The target was a DUF1874 domain-containing protein from Acidithiobacillaceae, possibly represented here by a single domain. The site in question was a mixed surface of helix, strand and loop, bearing both polar and nonpolar side chains. The binder was a nanobody.

Target sequence: MTIYLFNTAILTDYGTWRLSGPVAVTAVQELLHEGFQSAIGHQTTADYLTEILQLPIPLARIDAHLQVGDRAIVYRLHERQREGHLLSLAELRSTPFSFALLERLI

Starting nanobody: DVQLVESGGGLVQAGGSLGLSCAASGTDFNIIYKGWYRQAPGKQREMVATSNSGLKAYYADSAKGRFTISRDNAKNTVYLQMNSLKPEDTAVYYCNYMIPDDDGRYIPYWGQGTQVTVSS

Computed backbone of the complex, before any changes:
Amino acid sequence: MTIYLFNTAILTDYGTWRLSGPVAVTAVQELLHEGFQSAIGHQTTADYLTEILQLPIPLARIDAHLQVGDRAIVYRLHERQREGHLLSLAELRSTPFSFALLERLI
Amino acid sequence: DVQLVESGGGLVQAGGSLGLSCAASGTDFNIIYKGWYRQAPGKQREMVATSNSGLKAYYADSAKGRFTISRDNAKNTVYLQMNSLKPEDTAVYYCNYMIPDDDGRYIPYWGQGTQVTVSS
Repeated sequence: MTIYLFNTAILTDYGTWRLSGPVAVTAVQELLHEGFQSAIGHQTTADYLTEILQLPIPLARIDAHLQVGDRAIVYRLHERQREGHLLSLAELRSTPFSFALLERLI
Repeated sequence: DVQLVESGGGLVQAGGSLGLSCAASGTDFNIIYKGWYRQAPGKQREMVATSNSGLKAYYADSAKGRFTISRDNAKNTVYLQMNSLKPEDTAVYYCNYMIPDDDGRYIPYWGQGTQVTVSS
């Protein structure tokens, strides 16, 4: 069973999935503390998540395929991003966000 | 078994300097993601600095301009030079390595901590 860290809610296969939240930062920290697979592909996002989660967030671009029983913590920005625009660290700090938990049940 | 051992902590007067080091054993690879964290009594652990061996170091706002993270990959060691120390820097300092397993999961490993005390 693997836990992932995503910056978008993505269903990687047909199945039954559960998206729940918001998940408190302290609960995210506990879920990631035992190890996780990062799918955070941009350094400014990884830096900001390191800051708010108080845990180093590796930069990784992966093609995730969640198995039954796998979970993902999803970092969700609450503002629409402009096409092609990568938010700076300052912009990330000022953008409302939440964490969600995505689980593959079947 | 991976083991991280911090050293270099101690008592220092405000305005003084300390250098911390952290050596890793029991791992086969130079680790890309290394960092320093600290925890004061009654507070949550906070990041101080991280080093990514292909990228620039990142510092918390409280450490910028005063602290410098560096590494010696041949010794699998990470350092934190702390200058212009303030009483609010008093904490246990922990090093952290993020070590990938065979499946690409990054597992955080922590040292036992070294106490830094800054007197006013």

All structures and binding effects described here were computed, and none was measured. Residues are numbered sequentially along each chain rather than by an antibody scheme. Each candidate carried one or more swaps in the nanobody and was compared with the reference, the best design up to that point. The starting nanobody, which served as the initial reference, could not be placed reliably on the target.

The first candidate changed G to A at position 104 in CDR3, where the glycine had no assignable partners. It was predicted to bind worse, and its placement remained uncertain. An added methyl group restricts the backbone, but there were no dependable contacts to explain the loss.

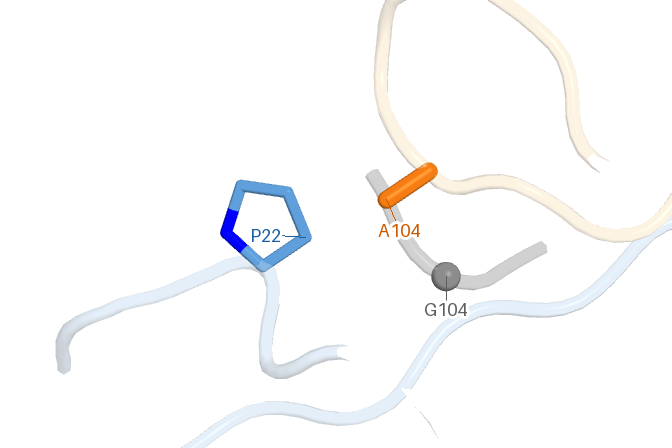
G to A at position 104 near target P22, with the old binder laid onto the new pose, the old side chain in gray, the new one in orange and the target in blue. In every panel, a dashed line is a polar contact in that particular model; the text goes by what most predictions agree on, which may be fewer bonds.

Also in CDR3, Y to F at position 106 removed the hydroxyl from a tyrosine whose partners were unknown. Predicted binding was essentially unchanged, and the tyrosine stayed. In this model F106 lay against target P58 and formed a backbone-to-backbone hydrogen bond with target F36. Neither interaction calls for a hydroxyl, which may be why its removal mattered little.

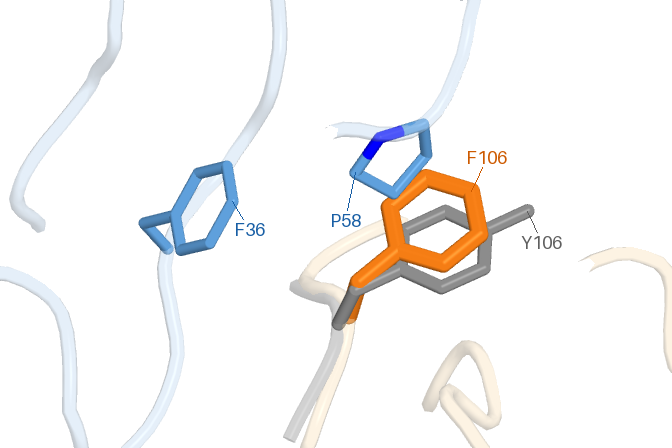
Y to F at position 106, with target F36 and P58.

Another candidate returned to the unplaced glycine, with G to S at position 104. It scored below the reference and gave no trustworthy binding geometry. Since a small polar side chain fared like a small nonpolar one, the loop may have needed the compactness or backbone freedom of glycine.

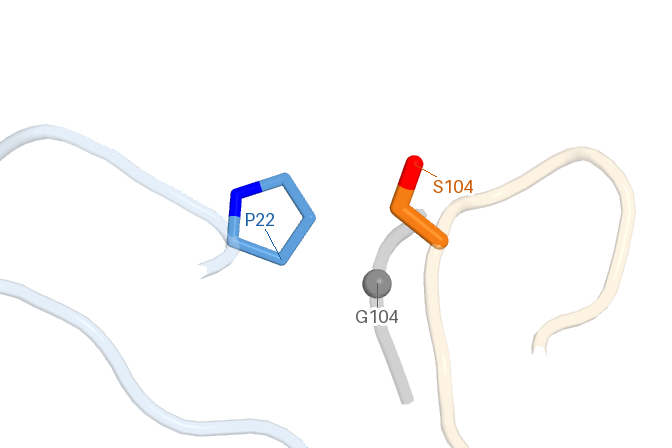
G to S at position 104 near target P22, with the old binder laid onto the new pose.

Two CDR2 swaps came together, A to T at position 57 and Y to L at position 58, neither old residue having established contacts. The modelled interaction became far stronger, and this candidate became the reference. The nanobody now had a defined pose, with L58 resting on target D47 and T50, while T57 made no lasting contact. Leucine probably fitted this helical surface better than the larger tyrosine, although the two swaps were not tested apart.

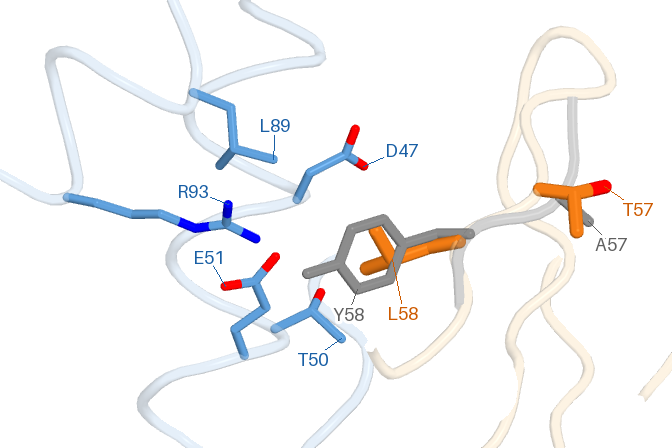
Y to L at position 58 and A to T at position 57, with target D47, T50, E51, L89 and R93.

The leucine resting on target D47 and T50 was then exchanged alone, L to W at position 58. The swap was predicted to impair binding severely. The pose was no longer well defined, suggesting that an indole ring was too bulky for a spot that accommodated leucine.

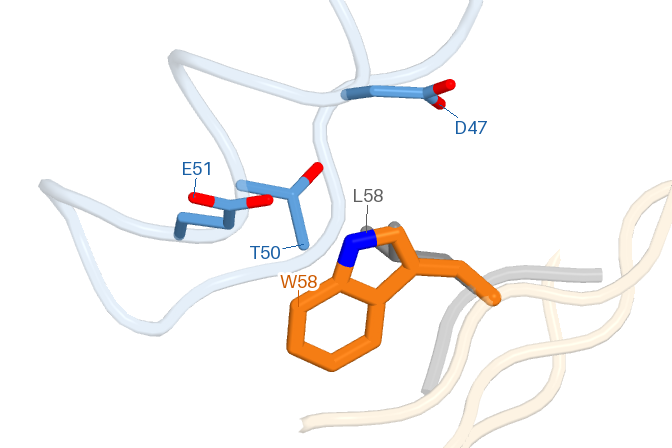
L to W at position 58, laid onto the earlier pose beside target D47, T50 and E51.

One candidate combined Y to L at position 33, K to S at position 56, L to M at position 58 and R to P at position 105. In the reference, Y33 of CDR1 touched target P58 and hydrogen-bonded to the backbone of target L59. K56 lay against target Q43, L58 against target D47 and T50, and R105 against target T2 and F36. The candidate scored about level with the reference and was not kept.

Its pose, however, was different. L33 met target V25 and I52, S56 hydrogen-bonded to target Q54, M58 touched target T50 and Q54, and P105 lay on target H78, P96 and F97. One set of contacts had apparently been traded for a comparable one, which revealed little about any single swap.

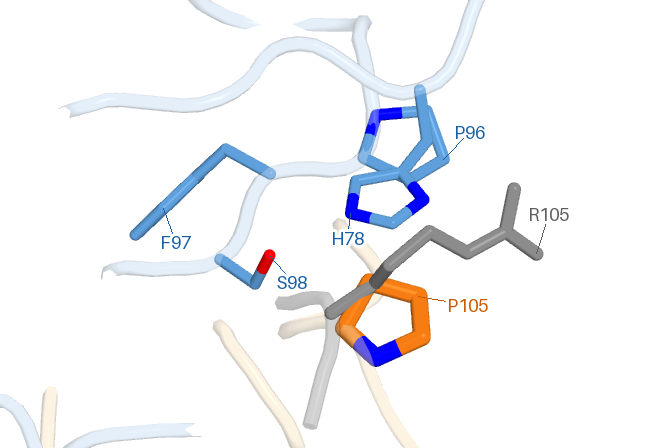
R to P at position 105 near target H78, P96, F97 and S98, with the old binder laid onto the new pose.

Next, Y to R at position 33 was paired with L to T at position 58. The tyrosine had engaged target P58 and L59, and the leucine target D47 and T50. Predicted binding was far worse, and no reliable placement emerged. Both swaps put polar groups where largely nonpolar ones had met the target, and either could have been responsible.

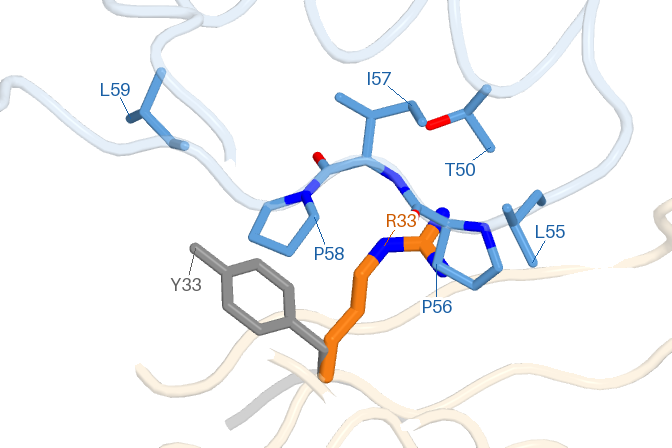
Y to R at position 33, laid onto the earlier pose beside target T50 and L55 through L59.

Within CDR2, N to L at position 52 accompanied K to E at position 56. The asparagine had only grazed target Q43 and D47, while the lysine leaned on Q43. The pair was predicted to destabilize the complex. L52 remained just as peripheral, and E56 had no persistent partner. A negative charge near target D47 was a plausible cause, though its effect was not isolated.

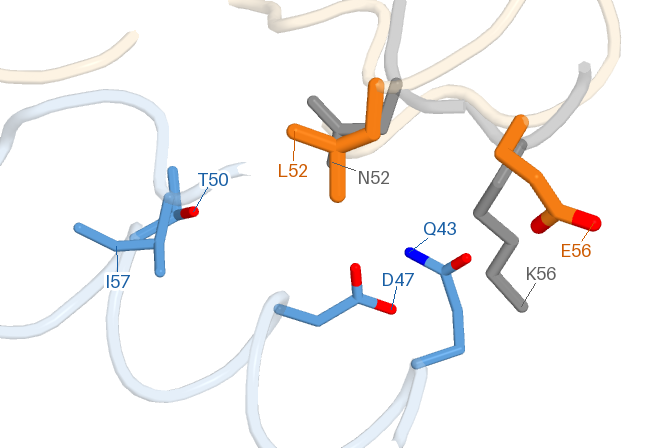
N to L at position 52 and K to E at position 56, with target Q43, D47, T50 and I57.

The lysine beside target Q43 was also changed on its own, K to R at position 56. This swap was predicted to improve binding and was carried forward. R56 kept the contact with target Q43 and added a salt bridge to target D47. As the charge was the same, the gain probably came from the reach of the guanidinium group and its ability to pair with a carboxylate.

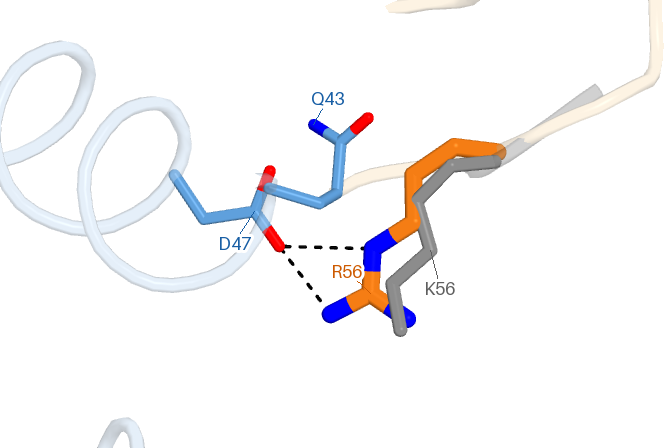
K to R at position 56, with target Q43 and D47.

In CDR3, I to Y at position 107 replaced a residue that only brushed target E34 and G35. The candidate scored above the reference and took its place. Y107 settled against both residues, while binder M98 gained contact with target L55 and binder R105 with target Q37. Glycine leaves the backbone exposed, and a flat ring probably covered that patch better than a short, branched chain.

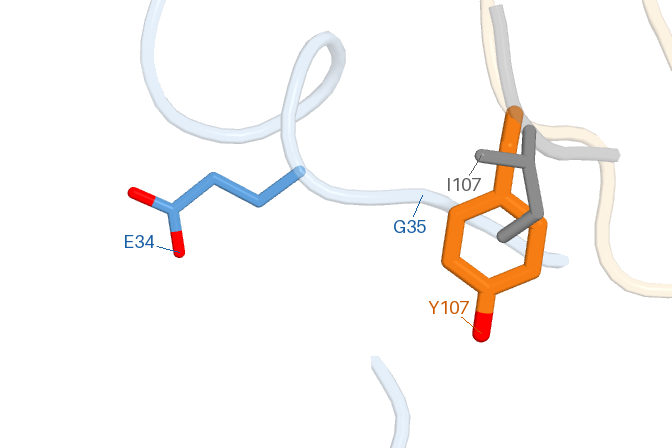
I to Y at position 107, with target E34 and G35.

Another combination comprised R to Y at position 56, L to V at position 58, G to A at position 104 and R to M at position 105. R56 and L58 had together covered target Q43, D47 and T50. G104 had skimmed target F36 and Q37, and R105 had touched both while hydrogen-bonding to target T2. The modelled interaction grew far weaker, and the pose became uncertain. Removing the salt-bridging arginine and including an alanine already disfavored alone could both have contributed.

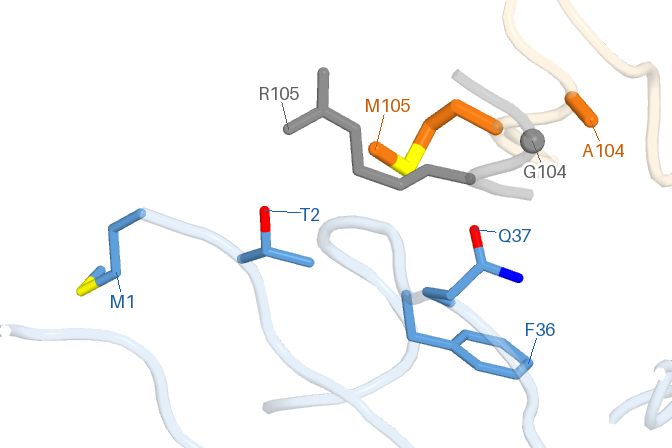
R to M at position 105 and G to A at position 104, laid onto the earlier pose beside target M1, T2, F36 and Q37.

The swap P to F at position 108 altered a CDR3 residue lying on target H33 and L55. It was predicted to destabilize the complex greatly. F108 kept both partners and added target F36, and binder Y33, Y37 and M47 made new contacts at target Q54 or P56. However, Y33 lost its hydrogen bond to target L59, and Y37 its packing against target Q54 and P56. In this setting, the larger ring seemed to fit only at its neighbors' expense.

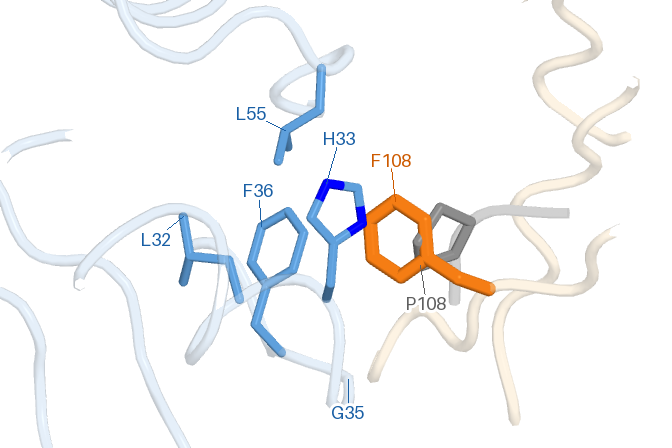
P to F at position 108, with target L32, H33, G35, F36 and L55.

In CDR1, K to M at position 34 changed a residue with no consistent target contact. The candidate scored far below the reference. M34 found no partner either, but the pose shifted, separating binder M98 from target L55 and binder R105 from target T2 and F36. The lysine may have supported the binding loops indirectly, though the contacts did not show how.

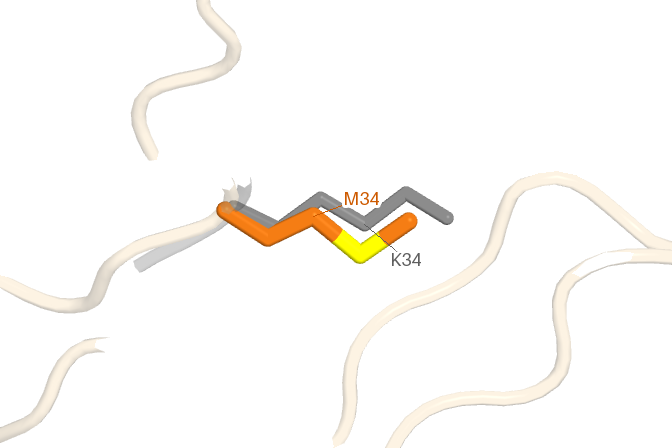
K to M at position 34, with the old binder laid onto the new pose and no target residue near enough to draw.

A further candidate joined Y to Q at position 33, N to W at position 96, G to L at position 104 and Y to H at position 106. Both tyrosines had touched target P58, with Y33 hydrogen-bonded to target L59 and Y106 to target F36. N96 had rested on target P56, and G104 lay at the fringe of target F36 and Q37. The set was predicted to bind far worse and could not be placed with confidence. Crowding at positions 96 and 104 or loss of the tyrosines might have explained this.

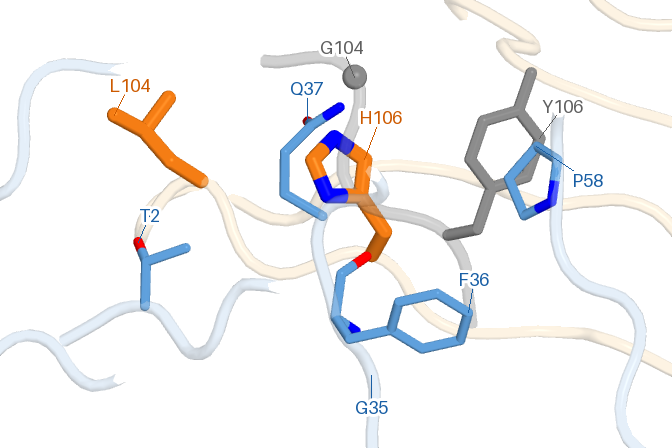
Y to H at position 106 and G to L at position 104, with target T2, G35, F36, Q37 and P58.

Then R to W at position 56 was combined with Y to S at position 106. The arginine had engaged target Q43 and D47, and the tyrosine target F36 and P58. The swaps were predicted to impair binding heavily, leaving no dependable pose. Tryptophan cannot form a salt bridge and serine offers little surface to a proline, so separate parts of the interface may have suffered at once.

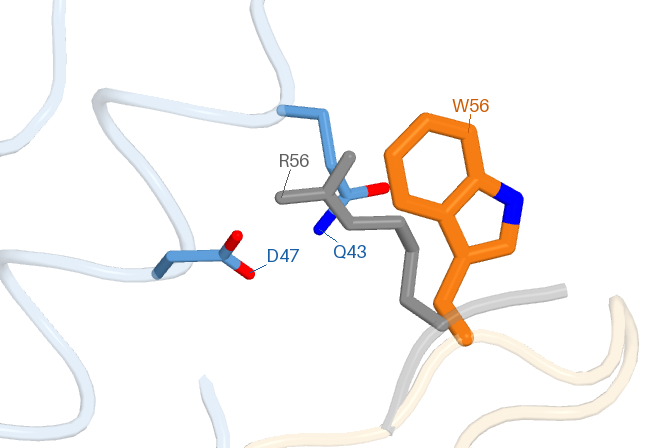
R to W at position 56, laid onto the earlier pose beside target Q43 and D47.

The CDR3 swap M to L at position 98 concerned a side chain nestled against target F36, L55 and P56. The modelled interaction weakened. L98 kept target F36 and P56 but exchanged L55 for P58. Binder Y106 gained packing against target F36 and binder W110 a hydrogen bond to target H33, whereas binder Y37 lost target P56 and binder R105 lost target Q37. Leucine may have left target L55 less well covered, although these mixed changes gave no clear explanation.

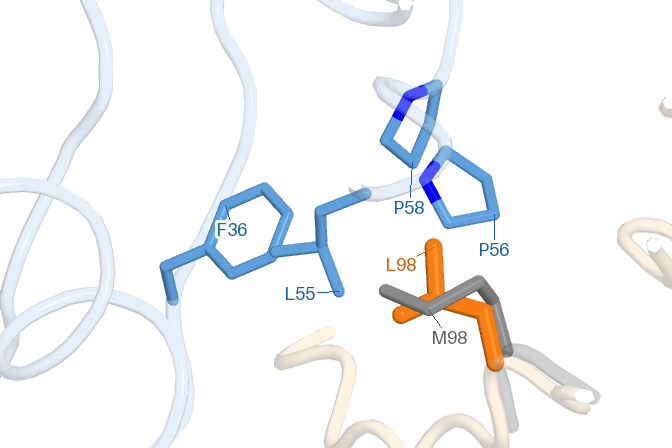
M to L at position 98, with target F36, L55, P56 and P58.

Another candidate brought together Y to T at position 33, M to L at position 98, R to W at position 105 and P to F at position 108. On the target, Y33 had contacted P58 and L59; M98 had met F36, L55 and P56; R105 had reached T2, F36 and Q37; and P108 had touched H33 and L55. The combination was predicted to bind better and became the reference.

T33 now touched target P56, and L98 lay on target F36, P56 and P58. W105 spread across target T2, Y4, F36 and Q37, and F108 across target L32, H33, F36, L55 and P56. Binder Y106 gained packing against target F36 and binder W110 engaged target H33 and L55, though binder Y37 lost target P56. L98 and F108 had each been unfavorable alone, so their effects evidently depended on context. Perhaps the smaller T33 let the hydrophobic group settle together, but no single swap could be credited.

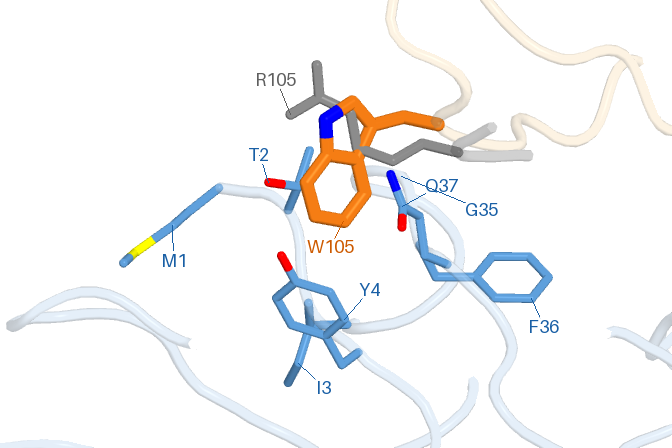
R to W at position 105, with target residues including T2, Y4, F36 and Q37.

That candidate was the best overall, with a confidently modelled interface and far better predicted binding than the start. It carried T33, R56, T57, L58, L98, W105, Y107 and F108 in place of the original residues.

Final nanobody: DVQLVESGGGLVQAGGSLGLSCAASGTDFNIITKGWYRQAPGKQREMVATSNSGLRTLYADSAKGRFTISRDNAKNTVYLQMNSLKPEDTAVYYCNYLIPDDDGWYYFYWGQGTQVTVSS

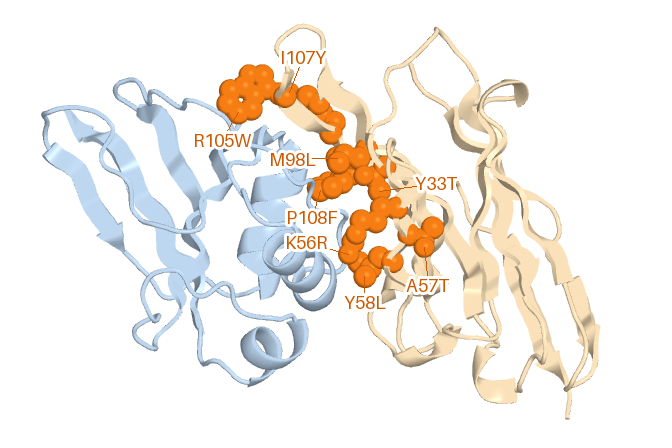
The whole final complex, with the target in pale blue, the binder in pale orange and side chains that differ from the start as orange spheres.

The predictions favored a binder that covered target F36, L55, P56 and P58 with a largely hydrophobic, aromatic CDR3. Leucine at position 98, tryptophan at 105 and phenylalanine at 108 were favored as a set, together with threonine at 33. Position 106 suited tyrosine or phenylalanine, its backbone paired with target F36, and position 107 suited a flat ring over target E34 and G35. Binder N96 and the framework residues Y37, M47 and W110 completed this surface. On the helix bearing target Q43, D47 and T50, the preference was for arginine at position 56 and a medium-sized aliphatic chain, leucine, at 58.

The models disfavored replacing binder G104, putting methionine in place of binder K34, placing tryptophan at 58, and introducing L98 or F108 alone. Acidic or aromatic residues at 56, short branched ones at 58, and histidine or serine at 106 also looked best avoided, although that evidence came only from combined swaps.